# Mutating an antibody Fv against a GST N-terminal domain-containing protein

The target is a GST N-terminal domain-containing protein from the Parcubacteria group.

Target sequence (residues cited without a prefix): MDYKLILYVKTDCPYCEKVRARAGELNITLEERNIAQMEYLDELMERGGKRQVPFLLDEERGVSMYESDDIIQYLEGRTSK

Starting Fv (heavy and light chains prefixed H: and L:, each numbered sequentially): VH: QVQLVQSGAEVKKPGSSVKVSCKASGGSIIPGALSWVRQAPGQGLEWMGWISLSLDKTNYAQKFQGRVIITADESSNTAYMELNSLKSEDTAVYYCAKALIKLGISSGRIRLTPFDIWGQGTMVTVSS VL: DIVLTQTPLSLPVSLGDQASISCRSSQSLLDSDGLIFLHWYLQKPGQSPKLLIYKVSNRASGVPDRFSGSGSGTDFTLKISRVEAEDLGVYFCSQAEENGAVTFGAGTKLELK

In silico complex, binder last:
């Protein structure tokens, strides 16, 4: 499995669902990591610095970001080229 | 684990240019940003700028704007720093270092994570 | 145009001493997300710098727990609870700005009395 795009999420998260829906429209696969699991919360705190979701980590490009709207814009930019 | 290996020491005359290379091994040069940081003898660290192939973007410290050119070549997995119009004050060890990037796209924010991978350094001596 | 001022510039110690190094910024480092990208590096003689502490208080992998970082706003401190010979060298604080720029403090040399 190629884990190039990781999305940190929580259950019942409307902003996470917004990102997931847009990724589906763009035919982009996201590896979701639910922070209900302590190891994923620890990863989020290490990489992002605050307990906030959604948070995107693009390992291949070495880029991370918060905010569903920023994440969506980023995903759209990956496909528009 | 990614390692950064730099080109060898150089001796230059004032007014000339130097181009230092930084090759990544054990991983790709593409992720995040590759910075150049210099250290004059007995002095502290001074950030010069970075390049990000991921963002297709360069960023230069104001002090070096117009004299430094940072490039990278994905196919050779190598970054370069060229410093023009050399002066004796440019005598220093030049390091390459990698960081990741935290973005705020709508806000226009770009922030580097700390440098956790450093090259071995390249001594550049500018003698008059 | 953020300036980081480290004090002291030289810190003579005996092995086993507690050491404390200060880094003060010319303006608050609290960013728009409520985070502080203030880091500490150690450069041992003849070596490249190595990350010790990131984002004020987080130890990098493999860094012993005798190193701790603290601070907020403009004032930051690195402490070493019991100095060992391997801790000698120059310590730099560094900060990353939201415009992509990076700055370093001038360094603090930890050396034997």
């Amino acid at each position: 499995m190629d884990y190039k795009l990781i999305l940190y999420v929580k259950t019942d998260c409307p902003y996470c669902e917004k990102v997931r829906a847009r990724a589906g429209e763009l035919n982009i696969t996201l590896e979701e990591r639910n922070i209900a699991q302590m190891e994923y919360l620890d990863e989020l705190m290490e990489r992002g610095g605050k307990r906030q979701v959604p948070f995107l980590l693009d390992e291949e490009r070495g880029v991370s970001m918060y905010e569903s709207d920023d994440i969506i814009q980023y995903l759209e930019g990956r496909t528009s080229k | 684990q990614v390692q950064l290996v730099q080109s060898g020491a150089e001796v230059k005359k004032p007014g000339s240019s130097v181009k230092v290379s930084c090759k990544a091994s054990g991983g790709s040069i593409i992720p995040g940003a590759l910075s150049w940081v210099r250290q004059a003898p007995g002095q502290g660290l001074e950030w010069m700028g970075w390049i990000s192939l991921s963002l297709d973007k360069t960023n230069y410290a104001q002090k070096f704007q117009g004299r430094v050119i940072i490039t990278a070549d994905e196919s050779s997995n190598t970054a370069y720093m060229e410093l023009n119009s050399l002066k004796s004050e440019d005598t220093a060890v030049y390091y390459c270092a990698k960081a990741l990037i935290k973005l705020g796209i709508s806000s226009g924010r770009i922030r580097l994570t700390p440098f956790d991978i450093w090259g071995q350094g390249t001594m550049v001596t500018v003698s008059s | 145009d953020i300036v980081l001022t480290q004090t002291p510039l030289s810190l003579p110690v005996s092995l086993g001493d507690q050491a404390s190094i200060s880094c003060r910024s010319s303006q608050s480092l609290l960013d728009s997300d409520g985070l502080i990208f203030l880091h500490w590096y150690l450069q041992k003689p003849g070596q490249s710098p190595k990350l010790l502490i990131y984002k004020v208080s987080n130890r990098a992998s493999g860094v012993p727990d005798r190193f701790s970082g603290s601070g907020s706003g403009t004032d930051f401190t690195l402490k070493i609870s019991r100095v060992e010979a391997e801790d000698l060298g120059v310590y730099f604080c560094s900060q990353a700005e939201e415009n992509g720029a990076v700055t370093f403090g001038a360094g603090t040399k930890l050396e034997l009395k």

All structures here are computer models, and every effect on binding is predicted from them rather than measured.

1. Engineered into the starting Fv, our first parent sequence, the H:L103M mutation is predicted to preserve binding. In CDR-H3, the leucine lies against the target's V63, M65 and Y74 while its backbone hydrogen-bonds to that of S64. Methionine keeps all of this except the Y74 contact, and nearby H:I105 picks up a contact with M65. One long hydrophobic side chain seems to stand in for another without advantage, so the leucine stays.

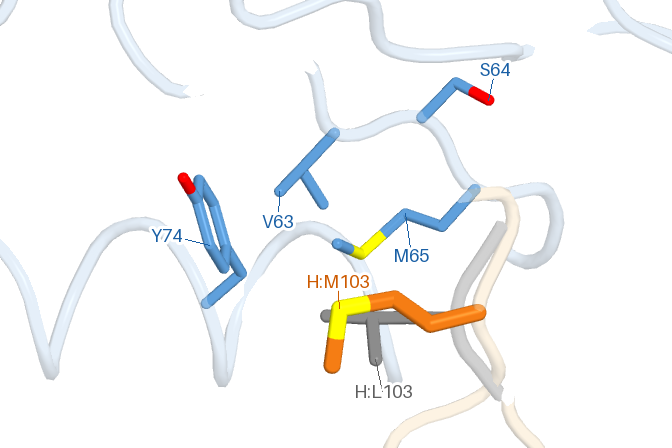
H:L103M, with the old side chain in gray, the new one in orange and target residues V63, S64, M65 and Y74 in blue. Here and below, any dashes link polar atoms that lie close in one sampled model; a bond that most other predictions lack is treated as absent in the text.

2. With H:S106G, affinity for the target will probably stay put. This CDR-H3 serine hydrogen-bonds to D70, on a target helix, through both its hydroxyl and its backbone, whereas glycine makes no persistent contact. Those bonds appear to be worth little on balance, perhaps because water satisfies the same groups about as well. The parent sequence is unchanged.

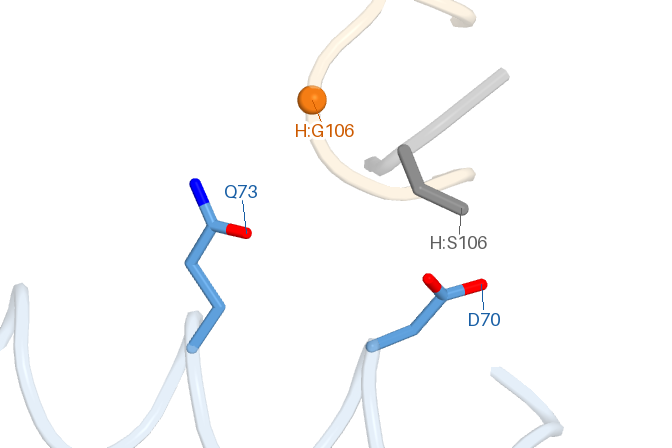
H:S106G beside target residues D70 and Q73.

3. Relative to the parent sequence, H:L103V makes the predicted interaction weaker. This design cannot be placed reliably on the target, so we have only the leucine's contacts to reason from. Valine is shorter and branches at the beta carbon, and it may not reach far enough into the patch around V63 and M65, which leucine and methionine both engage. We keep the leucine.

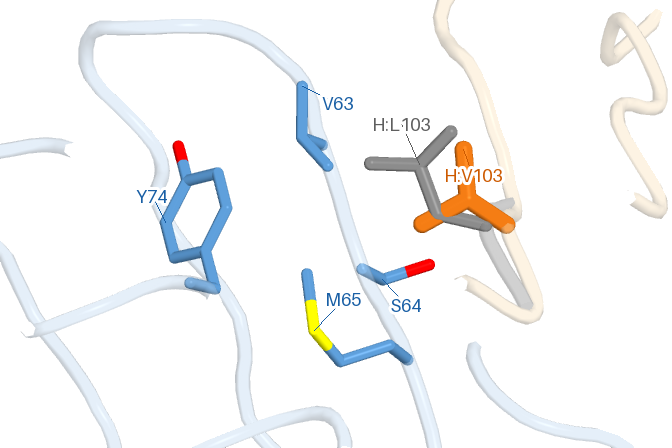
H:L103V with target residues V63, S64, M65 and Y74.

4. The H:G32K change is expected to hurt binding badly. In the parent sequence, this CDR-H1 glycine comes close enough to the target loop to form a main-chain hydrogen bond with R61. The lysine design has no dependable binding geometry, but a plausible reading is that such a close approach leaves no room for a long side chain. The mutation is dropped.

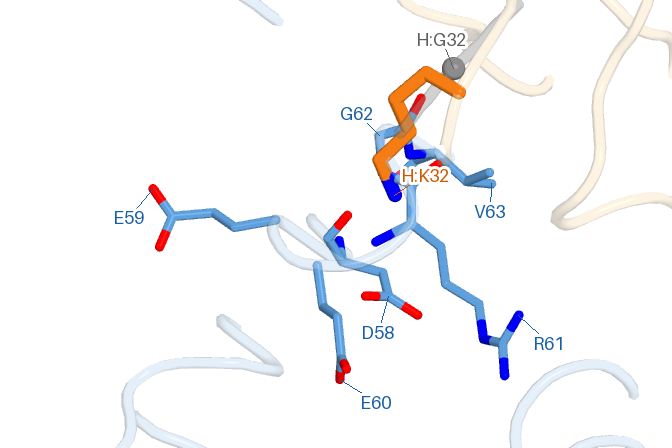
H:G32K laid onto the earlier design's pose, with target residues D58, E59, E60, R61, G62 and V63.

5. Introduced into the parent sequence, H:K102G greatly loosens the modelled binding. The lysine reaches out from CDR-H3 to hydrogen-bond with the backbone of G48 and rest against Y66. With glycine, the arrangement of the complex becomes uncertain. Losing the side chain probably costs those contacts, and it may also add flexibility between H:I101 and H:L103, whose backbones pair with a target strand. The lysine stays.

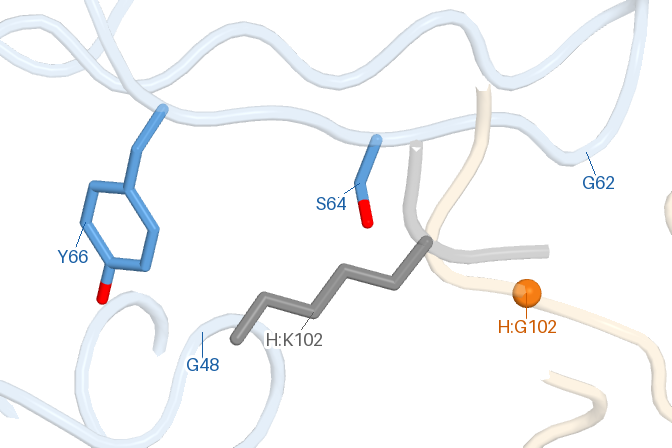
H:K102G superimposed on the earlier design's pose, with target residues G48, G62, S64 and Y66.

6. With H:L55V in place, affinity is expected to remain about the same. This CDR-H2 leucine only grazes V63, and valine does likewise. Shortening a side chain at the rim apparently gives up very little, and we continue with the same parent sequence.

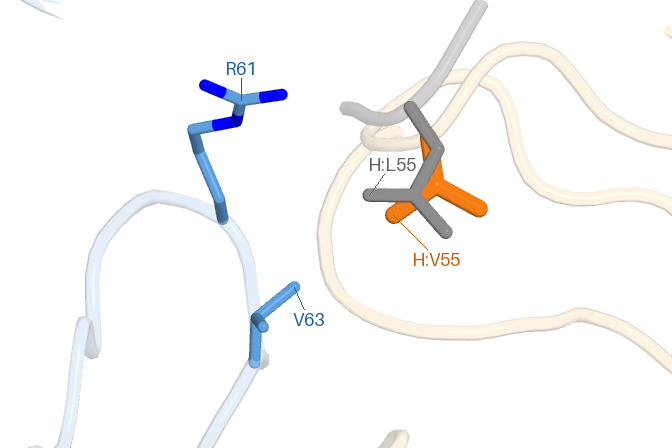
H:L55V near target residues R61 and V63.

7. Compared with the parent sequence, L:L35S makes the computed interaction neither stronger nor weaker. The CDR-L1 leucine leans on G49 in a target loop, and the smaller, polar serine hardly reaches it. That contact therefore seems to contribute little. The mutation is not carried forward.

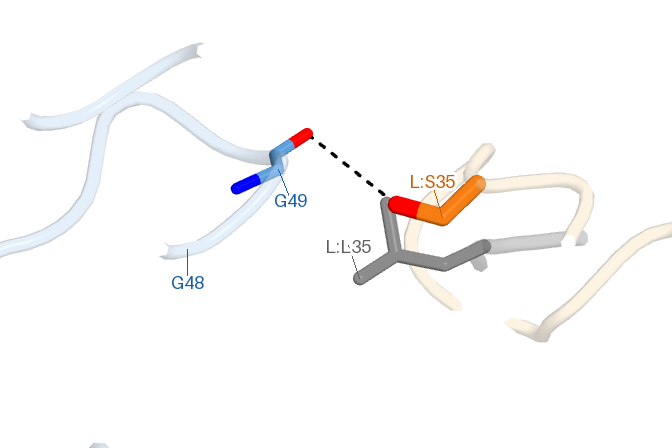
L:L35S next to target residues G48 and G49.

8. The H:L55F change hurts predicted binding. Leucine makes only glancing contact with V63, and the phenylalanine design gives no trustworthy model of the complex, so the contacts do not settle the cause. Since valine is tolerated here, the likeliest explanation is that a rigid aromatic ring is too bulky for the site. Leucine is retained.

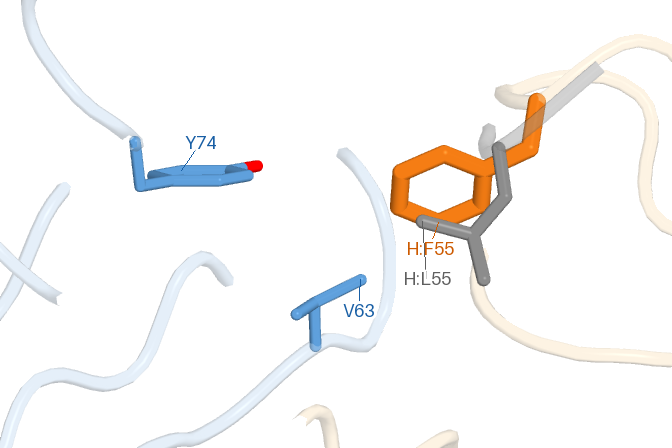
H:L55F with target residues V63 and Y74.

9. Built into the parent sequence, H:L103E is predicted to loosen binding severely. No well-defined complex emerges, but in the leucine's place a carboxylate would sit among V63, M65 and Y74, shedding water with no positive partner to compensate. Together with the methionine and valine designs, this suggests that the position needs both reach and nonpolar character. The design is set aside.

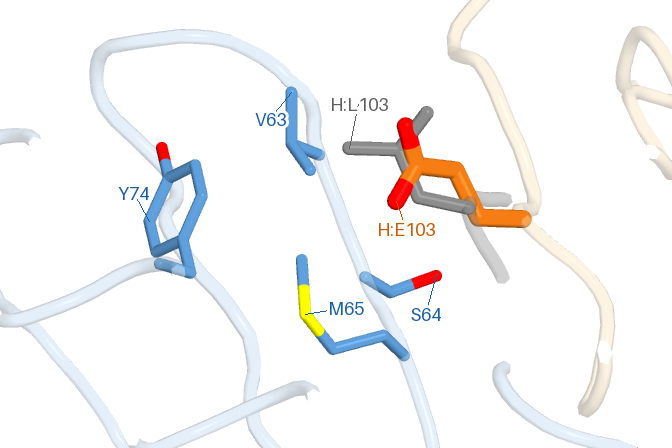
H:L103E with target residues V63, S64, M65 and Y74.

10. In the case of H:L100R, affinity will probably hold steady. The CDR-H3 leucine contacts G62. Arginine keeps that contact and extends to R47, which also brings like charges together. The added packing and the repulsion may roughly cancel, and the parent sequence stands.

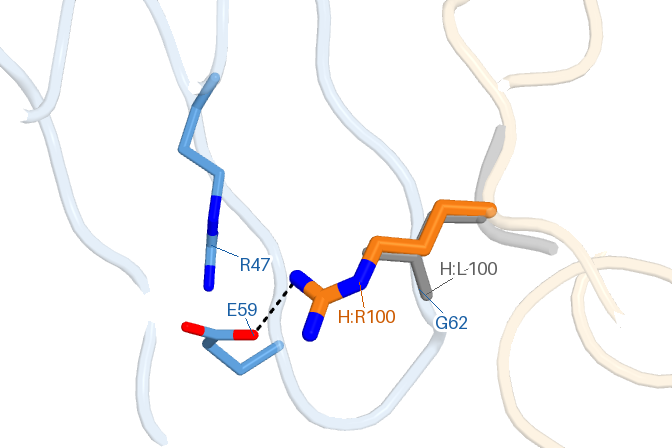
H:L100R among target residues R47, E59 and G62.

11. Relative to the parent sequence, L:D33N leaves the predicted interaction about as strong as before. The CDR-L1 aspartate forms a salt bridge with K50; asparagine stays against that lysine and hydrogen-bonds to it instead. Elsewhere, H:K102 loses its contact with Y66. A neutral polar partner seems sufficient for K50, but it offers no gain, so the aspartate remains.

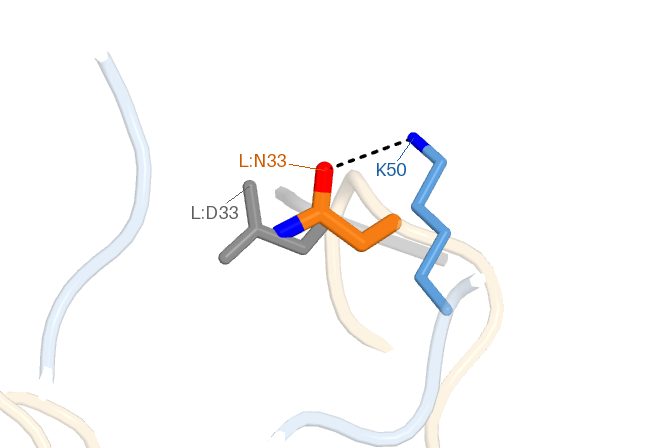
L:D33N beside target residue K50.

12. The H:S54N change is computed to hurt binding. Serine in this CDR-H2 position sits against R61 and hydrogen-bonds to its backbone. Asparagine does the same, so the contacts do not explain the loss, although the larger amide may be harder to accommodate. The mutation is not kept.

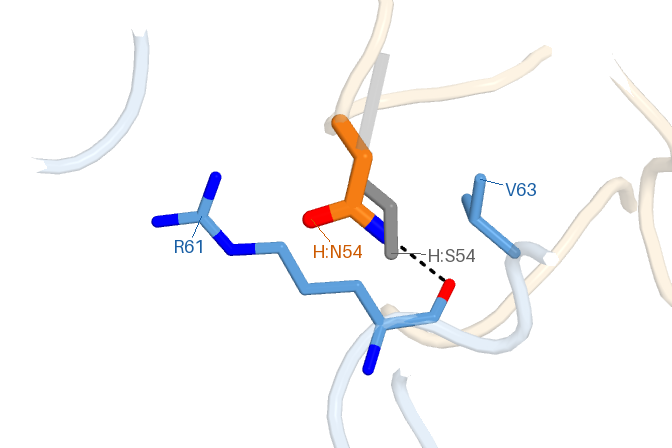
H:S54N with target residues R61 and V63.

13. Engineered into the parent sequence, H:S54A tightens the predicted binding. Alanine gives up the hydroxyl's hydrogen bond, but it still nestles against R61 and now bonds to it through its own backbone. The site may favor a small side chain, and a methyl group is cheaper to take out of water than a hydroxyl or an amide. This design becomes the parent sequence.

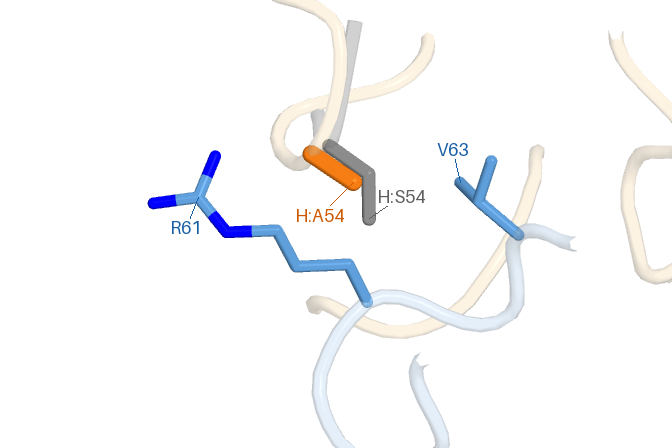
H:S54A with target residues R61 and V63.

14. With H:S106R added, affinity is expected to increase. Where serine only hydrogen-bonds to D70, arginine lies along both D69 and D70, forms salt bridges with them and retains the backbone bond to D70. H:K102 loses its hydrogen bond to G48, but matching this acidic stretch of helix apparently outweighs that. A position that tolerates glycine can thus still have something to offer a longer side chain. The mutation joins H:S54A in the parent sequence.

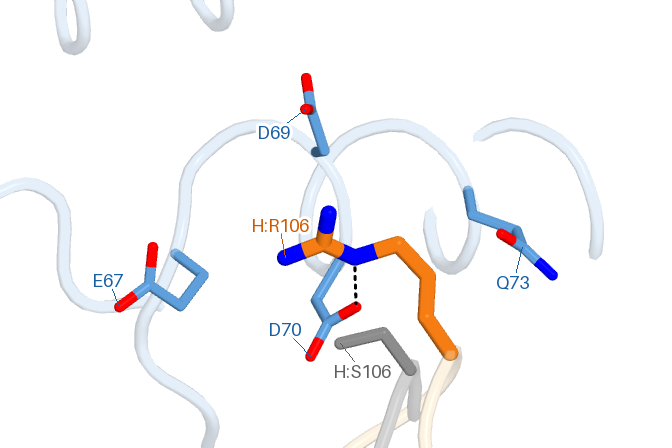
H:S106R with target residues E67, D69, D70 and Q73.

15. Against this new parent sequence, H:G104D makes the modelled interaction much weaker. The CDR-H3 glycine just brushes D70, and aspartate puts a negative charge next to that carboxylate. Repulsion is the probable cause, consistent with the same acidic patch favoring arginine at H:106. Glycine stays.

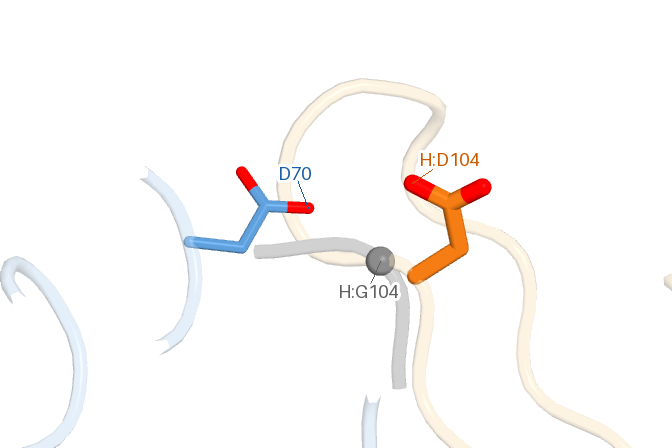
H:G104D next to target residue D70.

16. The H:A54D change is predicted to hurt binding severely. Alanine rests against R61, so one might hope for a salt bridge, yet the aspartate design finds no convincing position on the target. As with asparagine, size may be the problem, compounded here by the cost of burying a charge, possibly near E60. We keep the alanine.

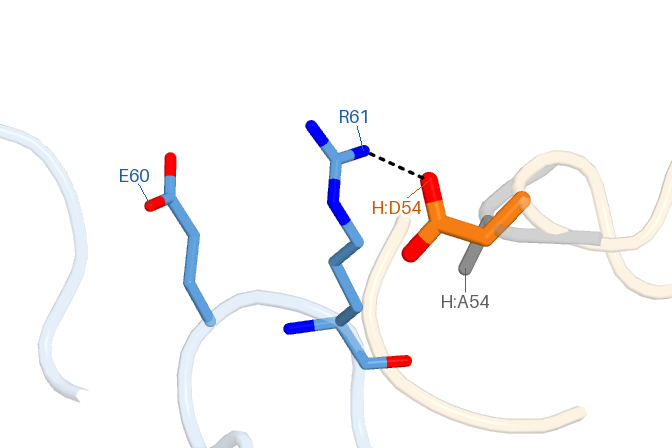
H:A54D beside target residues E60 and R61.

17. Placed in the parent sequence, H:I101F sharply loosens the computed binding. This CDR-H3 isoleucine pairs its main chain with those of G62 and S64, as in a beta sheet. The mutant's binding mode is unresolved. Phenylalanine could in principle make the same bonds, so its ring may crowd the target strand, or the loop may need the beta-branched isoleucine to stay extended. The mutation is discarded.

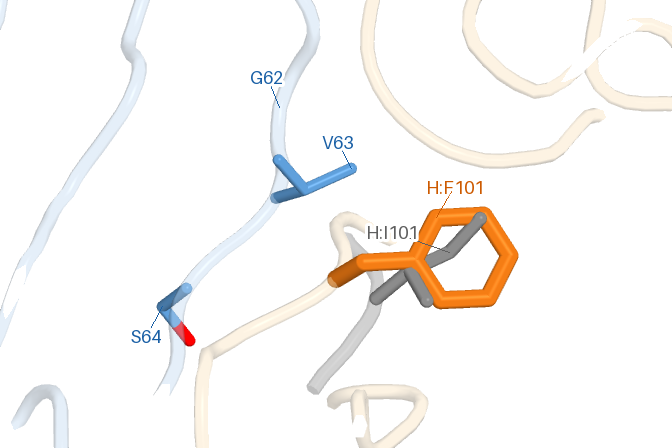
H:I101F laid onto the earlier design's pose, with target residues G62, V63 and S64.

18. With H:K102R, predicted affinity increases greatly. In the current parent sequence, the lysine only rests against Y66. Arginine trades that for hydrogen bonds to the backbones of R47 and G48 and to S64, and it fits against G48 and F55. Elsewhere, H:I101 gains a contact with V63, and the backbone bond from H:A54 to R61, which has lapsed in the parent sequence, returns. The flat guanidinium group donates hydrogen bonds in several directions, which probably lets it bridge helix and strand better than lysine can. The mutation is kept.

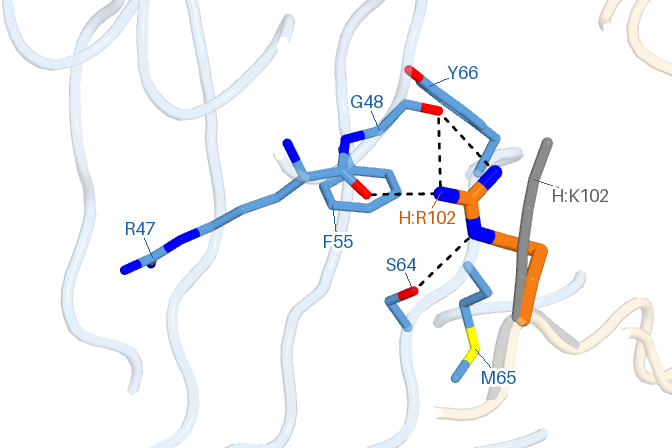
H:K102R with target residues R47, G48, F55, S64, M65 and Y66.

The best design overall is H:S54A+H:K102R+H:S106R. It is predicted to bind far better than the starting Fv, and its interface is modelled with confidence.

Final sequence: VH: QVQLVQSGAEVKKPGSSVKVSCKASGGSIIPGALSWVRQAPGQGLEWMGWISLALDKTNYAQKFQGRVIITADESSNTAYMELNSLKSEDTAVYYCAKALIRLGIRSGRIRLTPFDIWGQGTMVTVSS VL: DIVLTQTPLSLPVSLGDQASISCRSSQSLLDSDGLIFLHWYLQKPGQSPKLLIYKVSNRASGVPDRFSGSGSGTDFTLKISRVEAEDLGVYFCSQAEENGAVTFGAGTKLELK

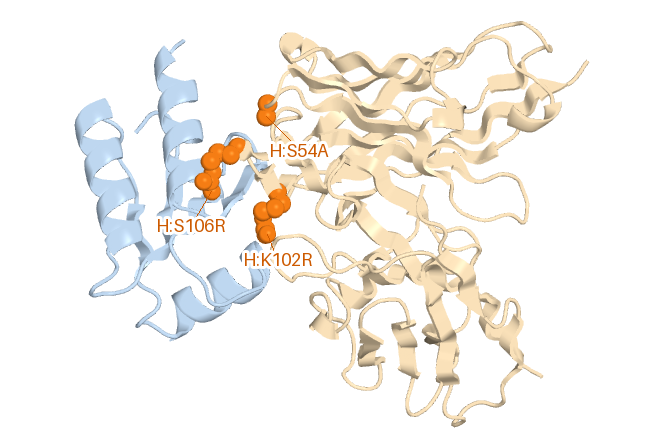
The whole final complex, with the target in pale blue, the Fv in pale orange and the side chains that differ from the start as orange spheres.

The predictions favor a binder that lays CDR-H3 along the target strand at G62 to S64, held by the backbones of H:I101 and H:L103. Around that pairing, they favor isoleucine at H:101, arginine at H:102 to reach the R47 and G48 backbone, and a long nonpolar side chain, leucine or methionine, at H:103. H:I105, which is never varied, covers D70, Q73 and Y74, while arginine at H:106 complements D69 and D70. Near R61, small residues fare best: glycine at H:32 and alanine at H:54. H:100, L:33 and L:35 tolerate the mutations tried, without gain.

The models argue against an acidic residue at H:54, H:103 or H:104, against added bulk at H:32, H:54, H:55 or H:101, and against shortening the side chain at H:102 or H:103.